An antibody Fv against an HxlR-family transcriptional regulator

The target was a cyanobacterial transcriptional regulator of the HxlR family, possibly a single domain of it.

Target sequence: MQLSQSRNLPKKIPASQPTVAHIVEHTLGCKWMLEVLRLIRQGINRPGAMTRATEGLTTKVLNERLVDLVNFGIVEKVAYPEIPPRVEYKLTAFGSRFVEILDMIDDLEEYCQSRL

Starting Fv: VH: EVQLVESGPALVKPTQTLTLTCSFSGFDLETDPMNASWIRQPPGKALEWLALIPEHDGTEYITYSSSLKTRLTISKDTSKSQVVLTMTNMDPVDTATYYCARIQLGKLIGYVYFDLWGRGTLVTVSS VL: QPVLTQPPSASGTPGQRVTISCSGSSSSLGNLYVSWYQQVPGTAPKLLIYGNSKRPSGVPDRFSGSKSATSASLAISGLQSEDEADYYCAAEEPSALFAQVFGGGTKLTVL

The two are predicted to dock like this:
């Protein structure tokens, strides 16, 4: 039993928390991820409003990005017990700091453009 | 030097359509994608944002003031280095100085701000 | 629609520090970025502050900005007569992507 399983190496157990570097790599590499973050930061934080605000962003893609952002700890899903139910996505404390880091990358780009 | 210059009619009659043109000059197209916004100011009153048309990651976004959305159209004509605003069904309350402003927008998340403004053009709506 | 509320006027004497506030309705400023514009009478607005507290090249360091969750402030230290102008805050608002709103403006008089 053990020998047959060693030839099919077990899948790596995912880390309980990805590194910030991995979160940055994923965020920059996924289409619509930065746009979804901008919507949430701007206060457009209900799924229906997000798709209405962004031409080309489908509900399916939006939901995939929101799942990732929740799993990364960048946003939290807040459900309100209303009729019909209301769901909002909000930046966490970690998420707010993560956005600040992304803004610092933009600041560095601005610095590079101004050196001339 | 980089400049924005608004042009259009100084006088418009009620119900007519206003067309304003913002000309970008003295800029490098490789570094300035002509991200523009229109803002107006009635005489003696506050600034009111109208529309913007930034480009981000190869996608052109167009956003209008919610109260005026049905009357506004903004577009770019890159061959002429111009951004055009059209506003339908003009009324005397639309008398204002109309400004074109350049938008700065971060490449990642960023934020929007207006770092360069035209001198403005006064549009009077009167019969 | 969020409303940005500014005092309609402010005043100071040369050399003083003056603060102009910009408040959102309730807690509307949250994670939003605020920019500030100076408009000398008869001229176009000019950018003073972006990203809550950043100064573009060419703006004197006596202009500074700050922001809390519910309000933003423009501070002018070492007030000079040429600072007499209208001052506007602006912020993103949640009606549509990149949508903007201006405050009502503050007329600063230098006594």
């Amino acid at each position: 039993m053990q020998l047959s399983q060693s030839r099919n190496l077990p899948k790596k157990i995912p880390a309980s928390q990805p590194t910030v570097a991995h979160i940055v790599e994923h965020t920059l590499g996924c289409k619509w991820m930065l746009e979804v973050l901008r919507l949430i930061r701007q206060g457009i934080n209900r799924p229906g409003a997000m798709t209405r605000a962004t031409e080309g962003l489908t509900t399916k893609v939006l939901n995939e990005r929101l799942v990732d952002l929740v799993n990364f700890g960048i946003v939290e899903k807040v459900a309100y017990p209303e009729i019909p139910p209301r769901v909002e996505y909000k930046l966490t404390a970690f998420g707010s700091r993560f956005v600040e880091i992304l803004d610092m990358i933009d600041d560095l780009e601005e610095y590079c453009q101004s050196r001339l | 030097e980089v400049q924005l210059v608004e042009s259009g009619p100084a006088l418009v009659k009620p119900t007519q359509t206003l067309t304003l043109t913002c000309s970008f000059s003295g800029f490098d197209l490789e570094t300035d994608p002509m991200n523009a916004s229109w803002i107006r100011q009635p005489p003696g009153k506050a600034l009111e944002w109208l529309a913007l048309i930034p480009e981000h990651d190869g996608t052109e976004y167009i956003t209008y003031s919610s109260s005026l959305k049905t009357r506004l159209t903004i577009s770019k004509d890159t061959s002429k280095s111009q951004v055009v605003l059209t506003m339908t069904n003009m009324d005397p309350v639309d008398t204002a100085t109309y400004y074109c402003a350049r938008i700065q927008l971060g490449k990642l998340i960023g934020y929007v701000y207006f770092d360069l403004w035209g001198r403005g053009t006064l549009v009077t709506v009167s019969s | 629609q969020p409303v940005l509320t500014q005092p309609p006027s402010a005043s100071g004497t040369p050399g003083q520090r003056v603060t102009i506030s910009c408040s959102g309705s309730s807690s509307s400023l949250g994670n939003l970025y605020v920019s500030w514009y100076q408009q000398v009478p008869g001229t176009a607005p000019k950018l003073l502050i972006y990203g809550n507290s950043k100064r573009p090249s060419g703006v004197p360091d006596r202009f500074s900005g700050s922001k809390s969750a519910t309000s933003a402030s423009l501070a002018i230290s070492g007030l000079q007569s040429e600072d007499e102008a209208d001052y506007y805050c602006a912020a993103e608002e949640p009606s549509a992507l990149f949508a903007q709103v201006f405050g009502g403006g503050t007329k600063l008089t230098v006594l």

The site lay mainly on two helices, one bearing Arg38, Arg41 and Gln42, the other the hydrophobic Val99, Leu102 and Ile105 and the acidic Asp103, Asp106, Asp107 and Glu110. Unprefixed residues belong to the target; H: and L: mark the antibody's heavy and light chains, each numbered sequentially. All structures and binding effects described here were predicted rather than measured.

In the starting Fv, the first baseline, H:Leu108 and H:Ile109 of CDR-H3 covered the hydrophobic patch, while L:Glu92 of CDR-L3 paired with Arg38 and Arg41.

H:Tyr113→Arg + L:Phe98→Tyr ranked about level with the baseline and was not kept. The arginine formed a salt bridge with Glu110, and the tyrosine preserved the contacts with Arg38 and Gln42. Backbone hydrogen bonds lost at H:Ile109 and H:Gly110 may have offset the new bridge.

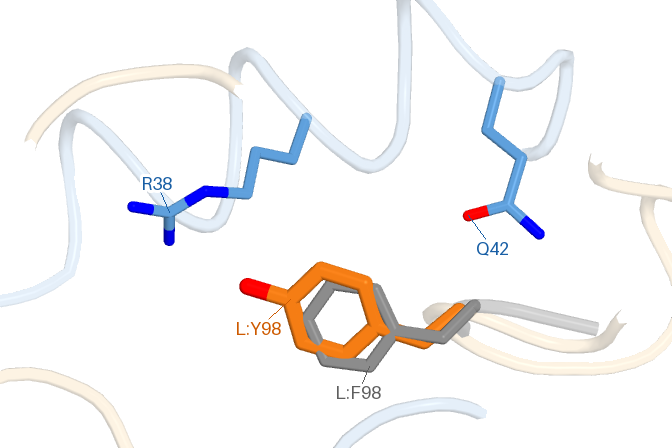
L:Phe98→Tyr beside Arg38 and Gln42, with the old side chain gray, the new one orange and target residues blue. These views use one predicted model apiece and draw its polar contacts as dashes; the text counts only contacts that most of the models share.

H:Ile109→Leu + H:Tyr111→Phe ranked worse. Leucine still covered Val99 and Leu102 but left Leu37 and Arg41, while phenylalanine lost the tyrosine's glancing contacts. L:Glu92 also parted from Arg41. Both branching and the missing hydroxyl could have mattered.

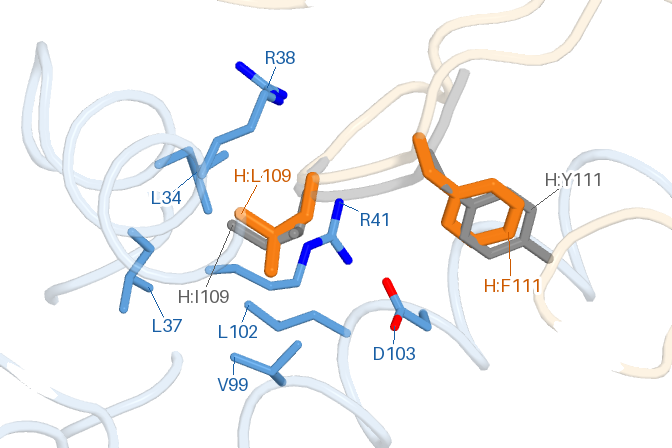
H:Ile109→Leu + H:Tyr111→Phe with Leu37, Arg41, Val99 and Leu102.

The mutant H:Leu105→Trp + H:Gly106→Tyr + L:Glu92→Gln + L:Pro94→Glu ranked far worse. H:Tyr106 gained a hydrogen bond to Asp107, but the tryptophan found no steady partner. Neutral L:Gln92 gave up the salt bridges to Arg38 and Arg41, a plausible part of the cost.

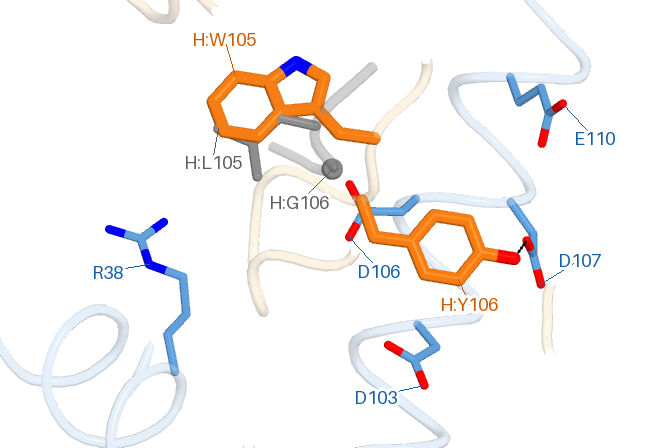
H:Gly106→Tyr + H:Leu105→Trp with Arg38, Asp103, Asp106 and Asp107.

H:Gly110→Asn + H:Tyr111→Phe + H:Tyr113→Phe + L:Glu92→Tyr also ranked far worse, and could not be placed reliably on the target. It altered both the arginine-pairing glutamate and a glycine whose backbone had bonded to Arg38, Arg41, Asp103 and Asp106.

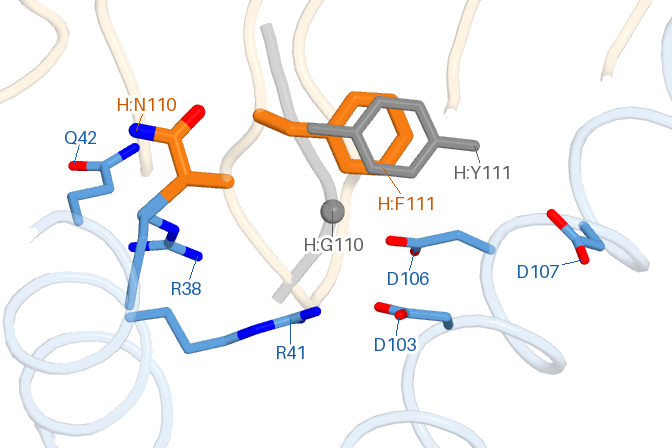
H:Gly110→Asn + H:Tyr111→Phe with Arg38, Arg41, Asp103 and Asp106.

With L:Glu92→Tyr + L:Pro94→Thr, the Fv ranked worse. Tyrosine still lay against Gln42, and threonine reached Ile44 as well as Gly43. That packing apparently could not replace the glutamate's charge pairing with the arginines.

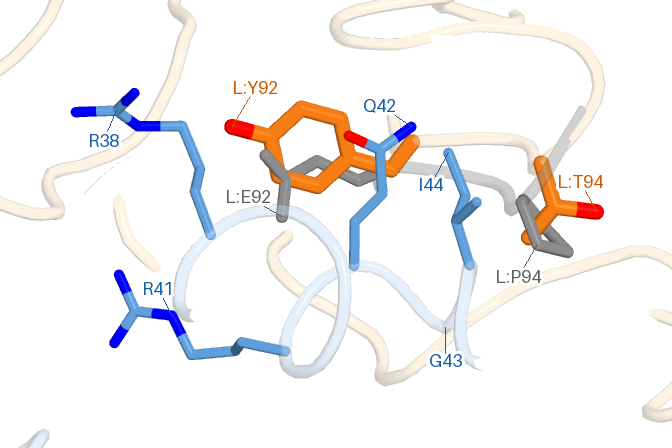
L:Pro94→Thr + L:Glu92→Tyr with Arg38, Arg41, Gln42 and Ile44.

H:Gly110→Phe + L:Phe98→Ile ranked much worse. The backbone of H:Phe110 kept only its bond to Arg38, and L:Ile98 no longer rested on that arginine. Glycine's lack of a side chain probably let the loop approach both helices closely.

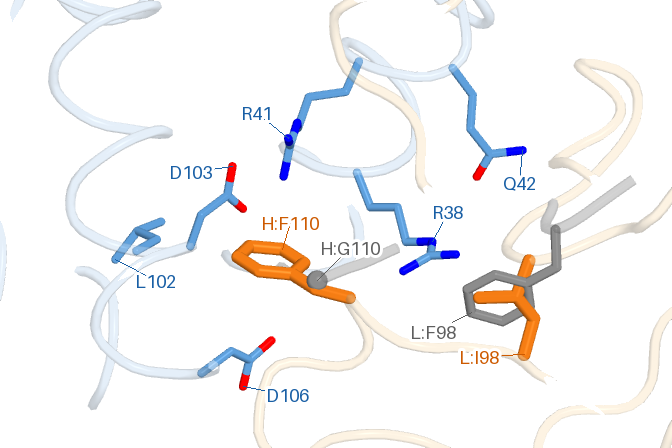
H:Gly110→Phe + L:Phe98→Ile with Arg38, Arg41, Asp103 and Asp106.

The combination H:Leu105→Ile + L:Leu32→Thr + L:Tyr50→Phe + L:Phe98→Ile ranked far worse. CDR-L1 lost the packing of L:Leu32 against Gln42 and the hydrogen bond from L:Asn31 to Ser96. Yet H:Ile105 settled against Arg38, the framework's L:Phe50 met Glu110, and L:Ile98 retained the earlier contacts, leaving the size of the drop unexplained.

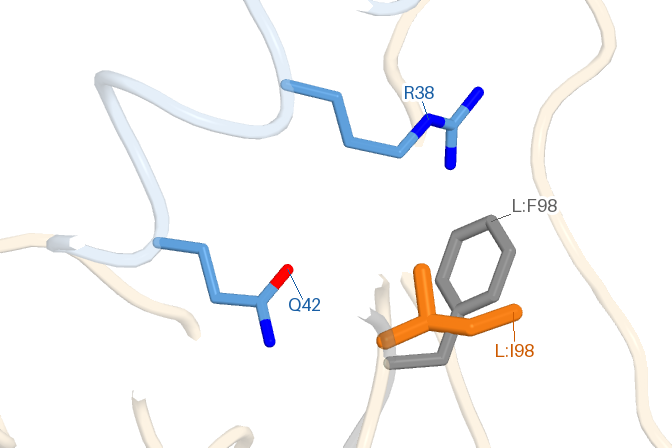
L:Phe98→Ile beside Arg38 and Gln42.

H:Ile109→Asn + H:Val112→Gln + L:Tyr50→Asp + L:Phe98→Asp ranked far worse, with no dependable model of the complex. Every substitution increased polarity, and asparagine would be expected to suit Leu34, Val99 and Leu102 poorly compared with the isoleucine that had covered them.

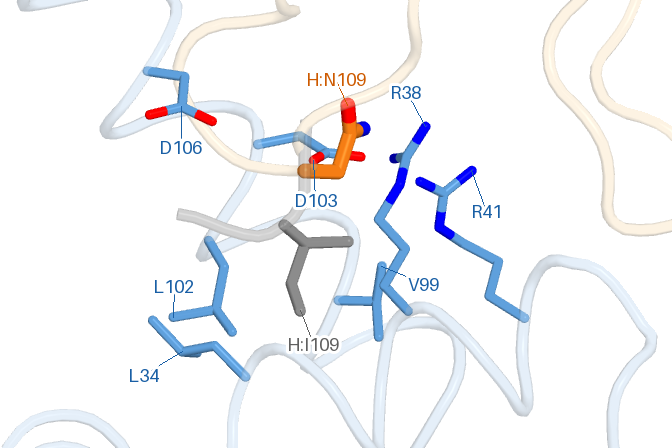
H:Ile109→Asn, laid onto the baseline's pose, with Leu34, Val99 and Leu102.

For H:Tyr61→His + L:Ala96→Leu, the ranking was worse. Leucine reached Ala53, while histidine lost a faint CDR-H2 contact with Glu35. Hydrogen bonds from L:Phe98 to Gln42 and L:Asn31 to Ser96 disappeared, perhaps outweighing the added packing.

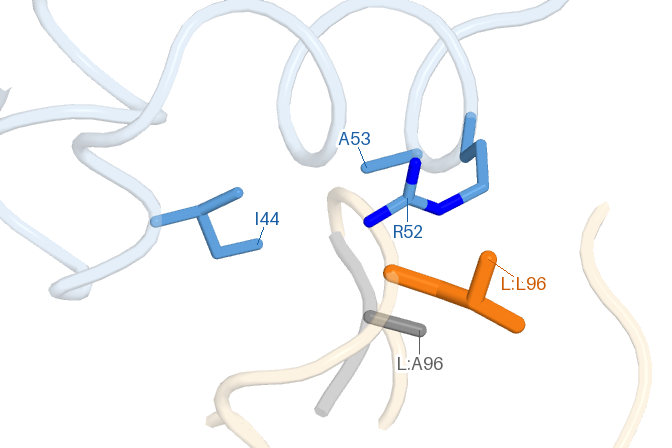
L:Ala96→Leu with Ile44, Arg52 and Ala53.

H:Leu108→Gly + L:Ala99→Leu ranked far worse, and its placement was uncertain. Glycine removed a side chain that had nestled among Leu28, Leu34, Leu102 and Ile105. This was a likely cause, although added bulk near Gln42 at L:Leu99 may have contributed.

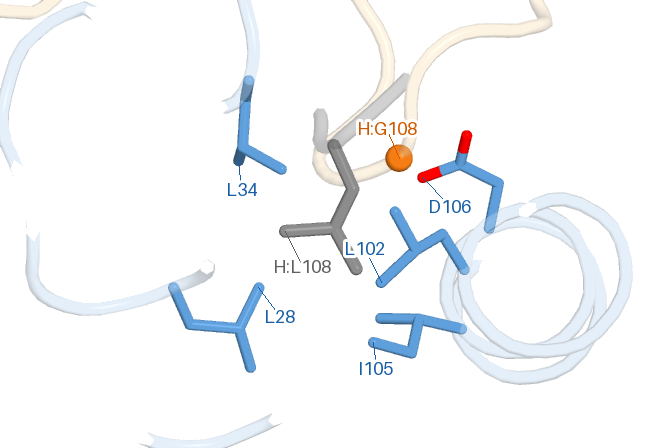
H:Leu108→Gly with Leu28, Leu34, Leu102 and Ile105.

The mutant H:Lys107→Val + H:Leu108→Ser + H:Tyr111→Gly + L:Asn31→Leu ranked much worse. Valine kept the lysine's contacts. Serine hydrogen-bonded to Asp106 and the Leu102 backbone but abandoned Leu28, Leu34 and Ile105, again suggesting a need for hydrophobic bulk. L:Leu31 also lost the asparagine's hold on Arg41, Leu91 and Ser96.

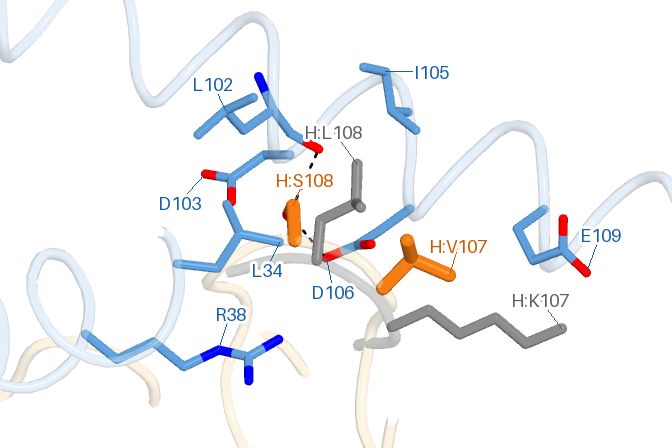
H:Leu108→Ser + H:Lys107→Val with Leu102, Ile105, Asp106 and Glu109.

H:Gly110→Asp + L:Pro94→Asp ranked far worse and yielded no trustworthy arrangement. A side chain replacing the glycine may have crowded the interface, and a carboxylate there could also have repelled Asp103 and Asp106.

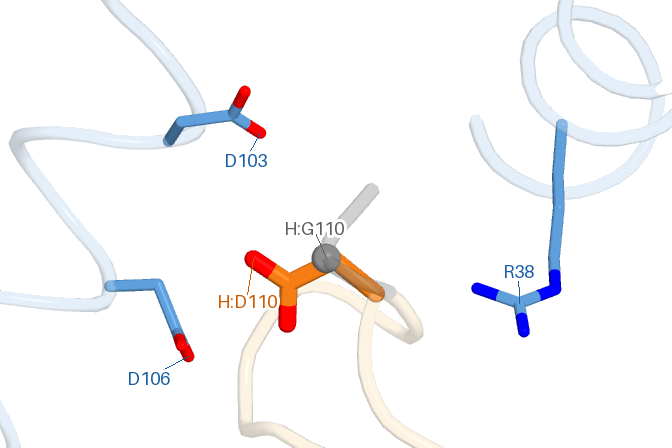
H:Gly110→Asp with Arg38, Asp103 and Asp106.

H:Gly106→Arg + L:Ser95→Gly ranked better and replaced the starting Fv as the baseline. Where glycine had only brushed Asp106, arginine lay against it, bonded to the Asp103 backbone and formed salt bridges with Asp103, Asp107 and Glu110. Its long, cationic side chain appeared well matched to this acidic face. L:Gly95 made a main-chain hydrogen bond with Gln42 that serine had lacked, so either substitution could have helped, despite lost CDR-H3 packing on Leu34 and Leu37.

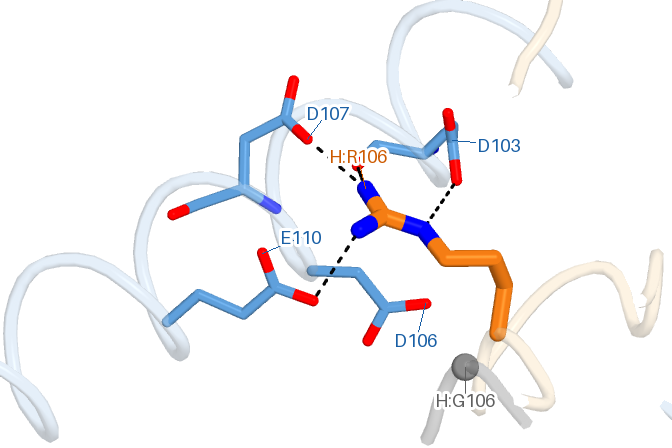
H:Gly106→Arg with Asp103, Asp106, Asp107 and Glu110.

Added to that baseline, H:His56→Leu + H:Thr59→Arg + H:Gln104→His + L:Ala96→Ile ranked better and was kept. H:His104 hydrogen-bonded to Glu110, which glutamine had not engaged. In CDR-H2, H:Leu56 stayed against Arg38 without the histidine's hydrogen bond, and neighboring H:Asp57 gained a salt bridge to that arginine. H:Arg59 merely grazed Ala53, Thr54 and Glu55, and L:Ile96 remained peripheral. The new polar contacts offered the likeliest explanation, but no substitution was tested alone.

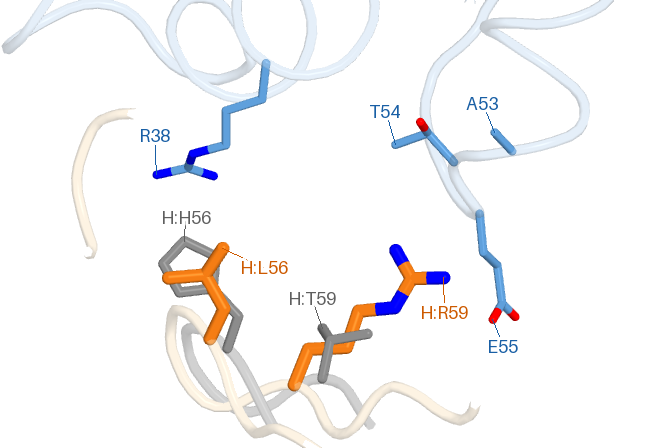
H:His56→Leu + H:Thr59→Arg with Arg38, Ala53, Thr54 and Glu55.

The best design thus carried H:His56→Leu + H:Thr59→Arg + H:Gln104→His + H:Gly106→Arg + L:Ser95→Gly + L:Ala96→Ile. It ranked far better than the starting Fv, and its interface was predicted with confidence.

Final Fv: VH: EVQLVESGPALVKPTQTLTLTCSFSGFDLETDPMNASWIRQPPGKALEWLALIPELDGREYITYSSSLKTRLTISKDTSKSQVVLTMTNMDPVDTATYYCARIHLRKLIGYVYFDLWGRGTLVTVSS VL: QPVLTQPPSASGTPGQRVTISCSGSSSSLGNLYVSWYQQVPGTAPKLLIYGNSKRPSGVPDRFSGSKSATSASLAISGLQSEDEADYYCAAEEPGILFAQVFGGGTKLTVL

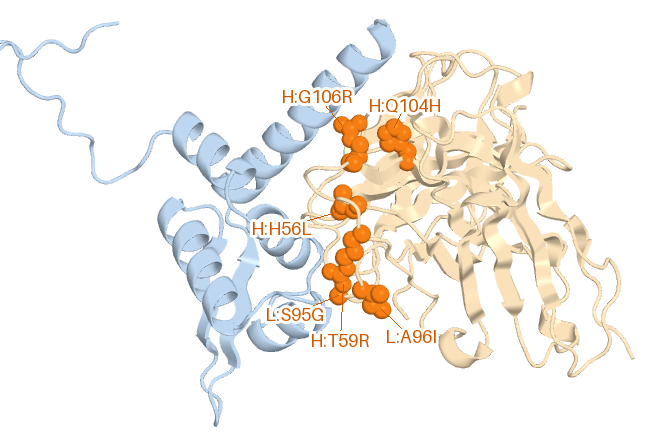
The final complex, with the target pale blue, the Fv pale orange and side chains that differ from the start as orange spheres.

Against this target, the predictions favored a hydrophobic CDR-H3 tip flanked by complementary charges. H:Leu108 and H:Ile109 supplied aliphatic bulk around Leu102, followed by the unencumbered backbone of H:Gly110. The acidic helix was best served by a long cation at H:Arg106 and a hydrogen-bonding partner at H:His104, and Arg38 and Arg41 by carboxylates at H:Asp57 and L:Glu92. The light chain also offered backbone bonds to Gln42 from L:Gly95 and L:Phe98, and a small polar group to Ser96 from L:Asn31.

The predictions disfavored mutants that shrank the hydrophobic tip or made it polar, put a side chain on H:Gly110, or neutralized L:Glu92. Because substitutions always came in groups, these preferences for individual positions remained inferences.